# Nanobody mutations against the YidE RCK C-terminal domain

The target was the RCK C-terminal domain of the putative transport protein YidE from Escherichia coli O127:H6.

Target sequence: DTSLSTKGTDLRVERVVVTNENVLGKRIRDLHFKERYDVVISRLNRAGVELVASSDISLQFGDILNLVGRPSAIDAVANVLGN

Starting nanobody, numbered sequentially: EVQLVESGGGLVQPGRSLTLSCAASGSDFGDDLMGWYRQAPGKQRELVAAIILDQSFSADSVKGRFTISRDNAKNSIYLQMNSLRPEDTALYYCARFNEDEGIRFYWGQGTQVTVSS

Predicted complex (target, then binder):
Amino acid sequence: DTSLSTKGTDLRVERVVVTNENVLGKRIRDLHFKERYDVVISRLNRAGVELVASSDISLQFGDILNLVGRPSAIDAVANVLGN
Amino acid sequence: EVQLVESGGGLVQPGRSLTLSCAASGSDFGDDLMGWYRQAPGKQRELVAAIILDQSFSADSVKGRFTISRDNAKNSIYLQMNSLRPEDTALYYCARFNEDEGIRFYWGQGTQVTVSS
């Protein structure tokens, strides 16, 4: 069960790979995902190392992010990140 | 093994406040997604509020009335419930989602909140 789903207000955690050139080099806080989508990046895997996704980390190509949020919002953010 | 223990429930009149607490035993809960869910008789368990890192989520039905907070030093989360309504009556569960272990939730046993006029 990858979802906390009941009645459409539940949170989901999804993994998404960063491939969009437009977000590379931007710090997590500068993406404003919480303000715009109510989505939080909770974890970042970079070259096989799991990191806590602090707001100061800048995204790199191939980063694997854990996104926390509602399903439709996660889908919107995934499209921003490149998938 | 982490155990979650809720407290603070009770019988209150509409319009009053309660604070729920959830303490985790053992090692700290770190950066795990923590939250409060509730279940009324005959209904599905639903998210009330959740917290991850320094960010929080709330169900629309409780926005402006309920606030979740985290105290990492006490390995605890709290739910401040203001302006309680009869429809808030439910068994309130603390939940922990450990992202490293995939999709696994740890649940407390629940604390009853009853709002009755």

All complexes were modelled, and the binding outcomes drawn from them are predictions rather than measurements.

Round 1. The binder mutations L33I, F57I and E101G were predicted to be beneficial and became the running best. In CDR3, G101 gained a backbone hydrogen bond to target R15, where glutamate had made no steady contact, perhaps because glycine let the loop bend closer. I33 still packed against target V68, while I57 kept target L11, D38 and V40 but lost V68 and G69.

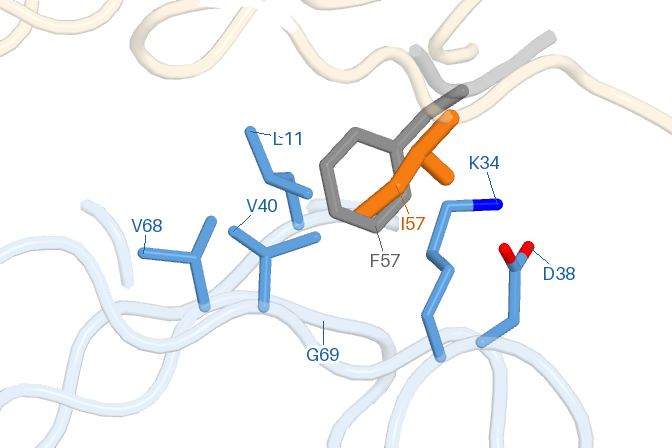
F57I, with the old side chain gray, the new one orange, and target residues including L11, D38, V40 and V68 blue. In every panel, a dashed line is a polar contact in that particular model; a bond that most other predictions lack is treated as absent in the text.

Round 2. Q55Y, G101E and F105T were predicted to be neutral and were not kept. Y55 added packing against target K34, but E101 lost the bond to target R15 and T105 lost target L4. New contacts from framework Y37 to target L4 and S5 may have compensated.

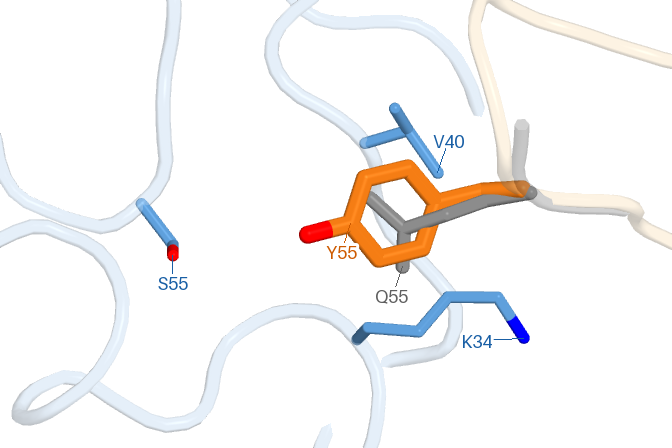
Q55Y with target K34, V40 and S55.

Round 3. The prediction for M34I, F97I and E99Q was neutral, leaving the running best unchanged. Q99 lost the salt bridge to target R43 but kept hydrogen bonds to target R15, S42 and N66, as an amide can. I97 gave up most packing against target T6 and L11, and binder position 34 made no steady contact.

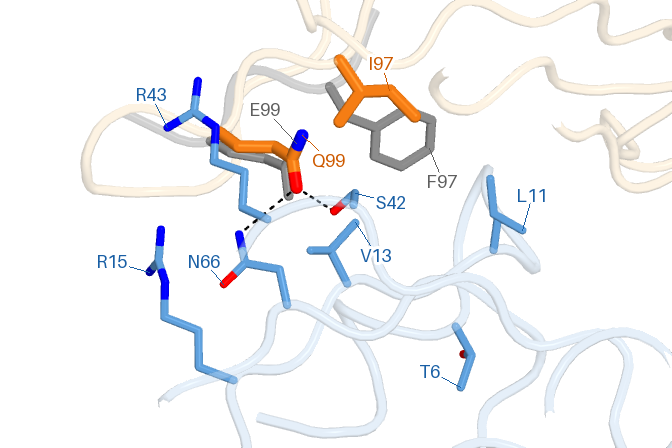
E99Q and F97I with target T6, L11, R15, S42, R43 and N66.

Round 4. I33V, I52S and S56E were also predicted to be neutral and were set aside. The pose shifted, and both smaller side chains lost target V68. E56 replaced a backbone hydrogen bond to target K34 with a salt bridge, while binder D32 took over from E99 in pairing with target R43.

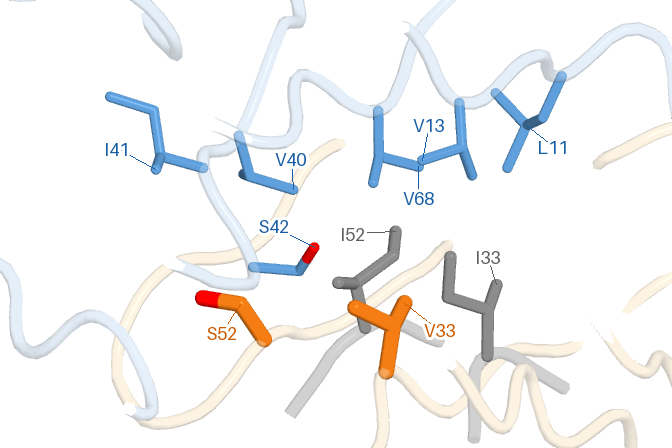
I52S and I33V with target V40, S42 and V68.

Round 5. Together, I33F, L53H, F97I and I103L were predicted to be strongly deleterious and were discarded. F33, H53 and L103 gained contacts, but in a shifted pose I97 lost its packing, I52 left target V40 and V68, and S56 released target K34. The bulky F33 may have displaced CDR2 from that hydrophobic patch.

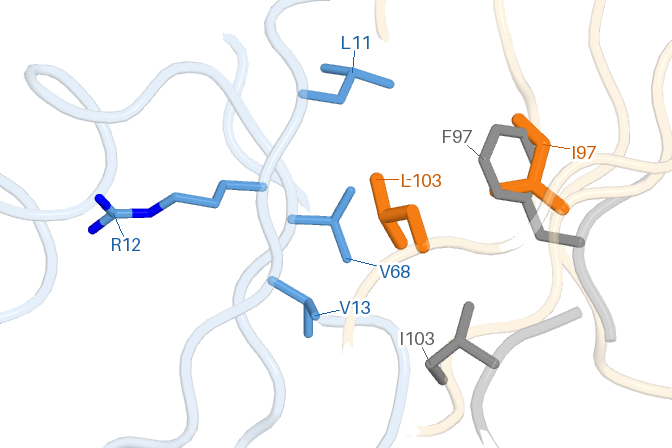
I103L and F97I with target L11, R12 and V13, the old binder overlaid on the new pose.

Round 6. I52V, E99Q and D100T gave a strongly deleterious prediction and were dropped. V52 retained isoleucine's contacts, but both CDR3 salt bridges to target R43 disappeared, as did the backbone bonds to target R15. Since E99Q had been tolerated in round 3, removing both negative charges at once was a plausible cause.

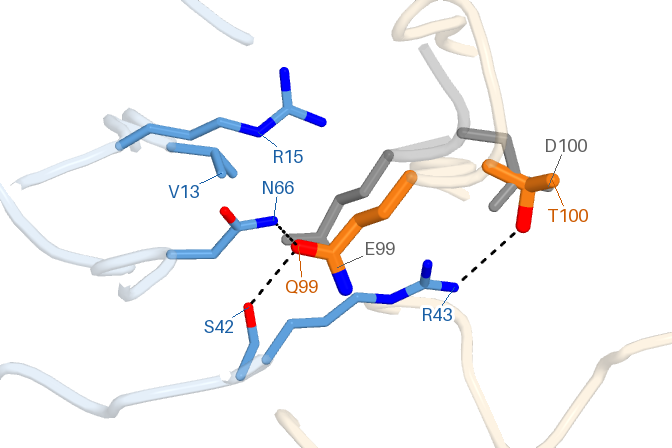
E99Q and D100T with target R15, S42, R43 and N66.

Round 7. D54G, F97I, N98T and E99I were predicted to be strongly deleterious and were not retained. No reliable pose emerged, so contacts could not be compared. An isoleucine side chain cannot reproduce the polar bonds from E99 to target S42, R43 and N66, which may have contributed.

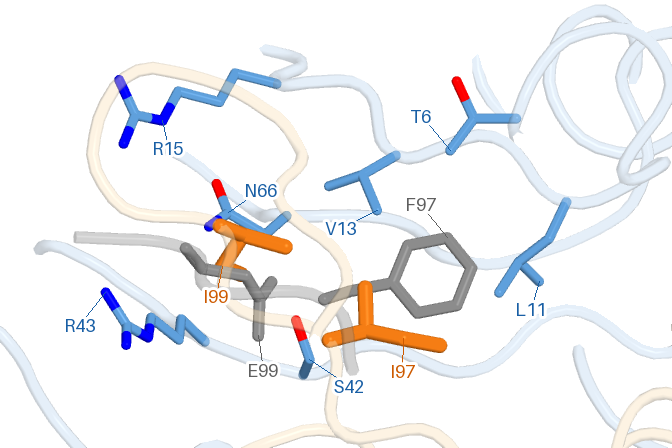
E99I and F97I with target T6, L11, S42, R43 and N66.

Round 8. For I52G, S56T, F97W and F105V, the predicted effect was strongly deleterious, and the running best stood. The binder could not be placed with confidence. Glycine removed the side chain that had covered target V40, S42 and V68, and tryptophan may have crowded target T6 and L11, but neither effect was isolated.

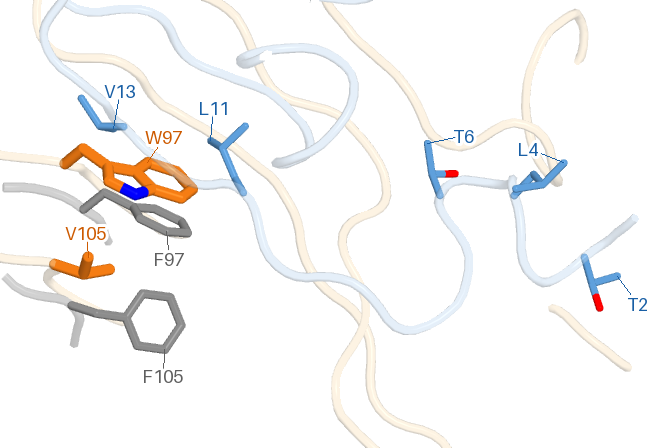
F97W and F105V with target L4, T6, L11 and V13.

Round 9. D28G, D31R and F105L were predicted to be beneficial and were carried forward. In CDR1, D31 had made no steady contact, whereas R31 formed a salt bridge with target E50. Despite their like charges, it also packed against target R43 and made a backbone hydrogen bond there, while binder D32 gained a salt bridge to that arginine. These gains probably outweighed L105's looser contact with target L4. Binder position 28 stayed off the interface.

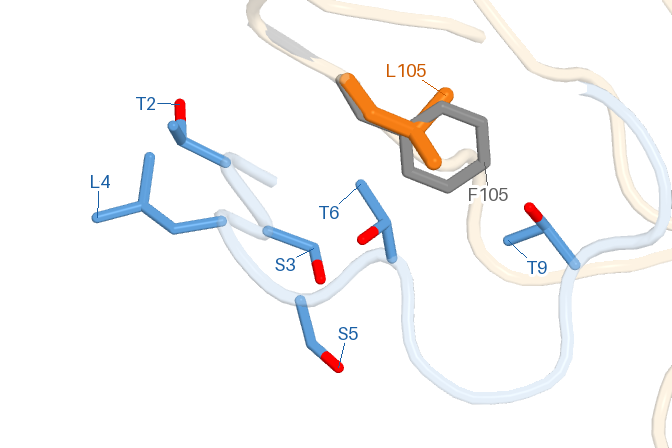
F105L with target S3, L4, S5, T6 and T9.

Round 10. I52V, F97I and D100S were predicted to be neutral and were not adopted. V52 preserved its packing, and I97 moved from target L11 to T6 and V13. Salt bridges from binder D100 to target R43 and binder R31 to target E50 were lost, possibly offset by new packing against target V52 and K34.

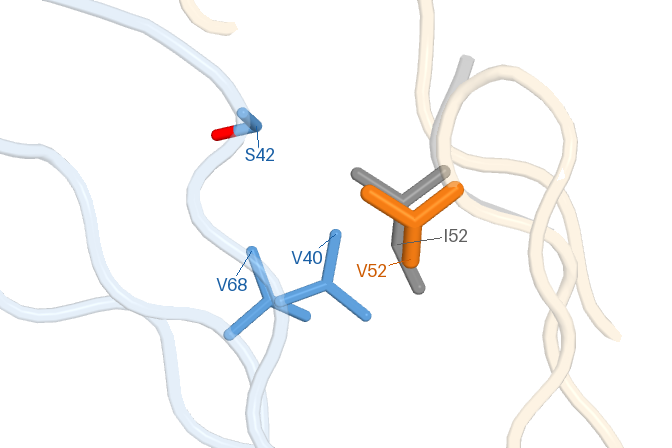
I52V with target V40, S42 and V68.

Round 11. R31Q, E99S and G102Q were rejected, with a strongly deleterious prediction. Q31 lost the salt bridge to target E50, and the short S99 held only a hydrogen bond to target R43. Binder D32 and D100 also lost their salt bridges to that residue, suggesting that the polar network had unravelled. Q102 made no steady contact.

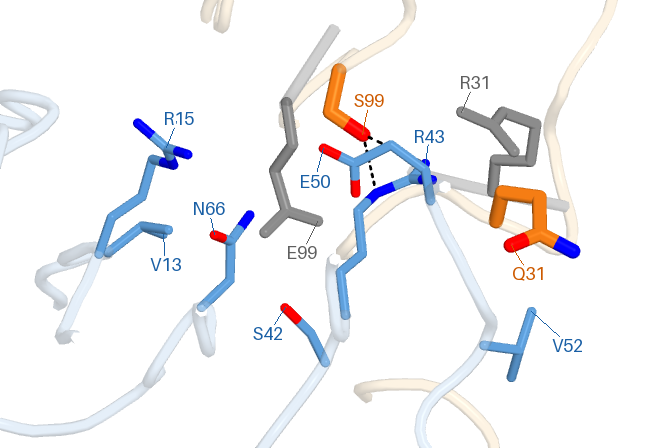
E99S and R31Q with target R15, S42, R43, E50 and N66.

Round 12. G30E, I52V, S56T and D100S were predicted to be slightly deleterious and were not kept. E30 lay outside the interface, V52 packed as before, and T56 kept the backbone bond to target K34. The small cost may have reflected loss of D100's salt bridge to target R43 or framework L47's backbone bond to target D10.

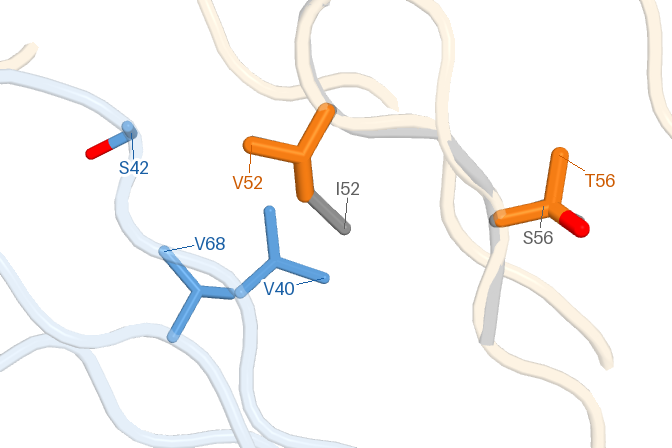
I52V and S56T with target V40, S42 and V68.

Round 13. G30E, I52V, D54T and F97I were predicted to be slightly beneficial and became the running best. I97 exchanged target L11 for T6 and V13, V52 kept the same partners, and neither E30 nor T54 steadily touched the target. The contacts did not clearly explain the gain.

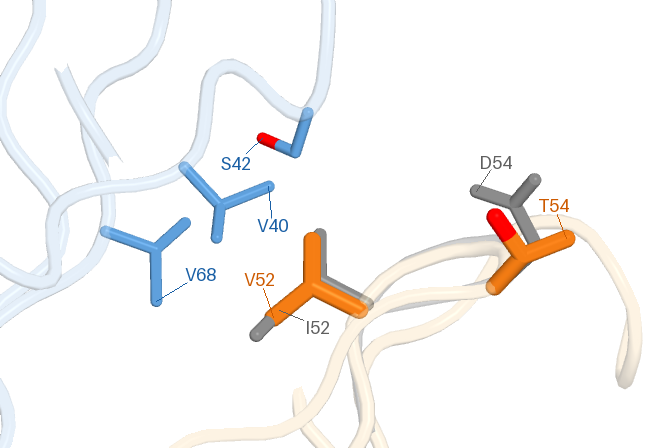
I52V and D54T with target V40, S42 and V68.

Round 14. With L53S, I57L and R104L, the prediction was neutral and the running best remained. L57 traded target L11 for K34 while keeping D38, V40 and V68, consistent with a similar hydrophobic side chain fitting the same patch. Binder positions 53 and 104 at most grazed the target, before or after.

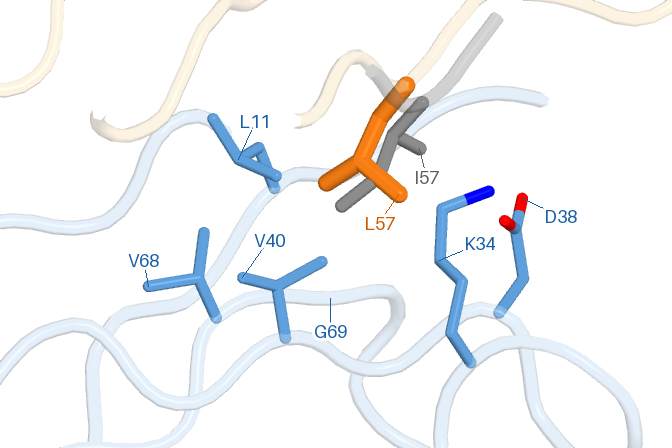
I57L with target L11, K34, D38, V40 and V68.

Round 15. I57N, E99N and Y106S were predicted to be strongly deleterious and were discarded. The binder adopted a different pose, with N57 against target F61 and N99 lacking steady contacts. Binder position 106 was uninvolved in either pose. Making a hydrophobic contact polar while shortening and neutralizing E99 probably removed two anchors together.

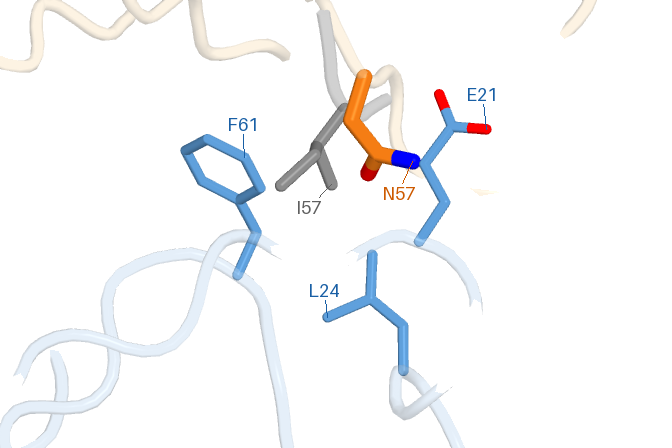
I57N with target E21, L24 and F61, the old binder overlaid on the new pose.

The best design overall came from round 13 and was predicted to bind far better than the start, with a confidently modelled interface.

Final sequence: EVQLVESGGGLVQPGRSLTLSCAASGSGFERDIMGWYRQAPGKQRELVAAIVLTQSISADSVKGRFTISRDNAKNSIYLQMNSLRPEDTALYYCARINEDGGIRLYWGQGTQVTVSS

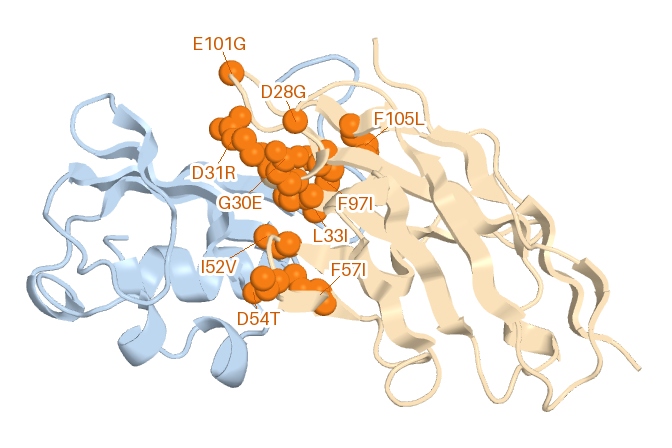
The final complex, with the target pale blue, the binder pale orange and side chains that differ from the start as orange spheres.

The predictions favored aliphatic side chains at binder positions 33, 52 and 57, covering target L11, V40 and V68. Beside this patch, they favored a long polar side chain at binder position 99, where glutamate bonded to target R15, S42, R43 and N66 and glutamine was tolerated with D100 present. Binder D100 and R31 supplied charges complementary to target R43 and E50, respectively, while I97 and I103 packed against target V13. Backbone hydrogen bonds joined binder L47, S56, G101 and L105 to target D10, K34, R15 and L4, respectively.

The predictions disfavored combinations that neutralized both binder positions 99 and 100, made 99 short or nonpolar, or introduced phenylalanine at 33, glycine at 52 or asparagine at 57. Because every round combined mutations, these individual preferences remain inferences.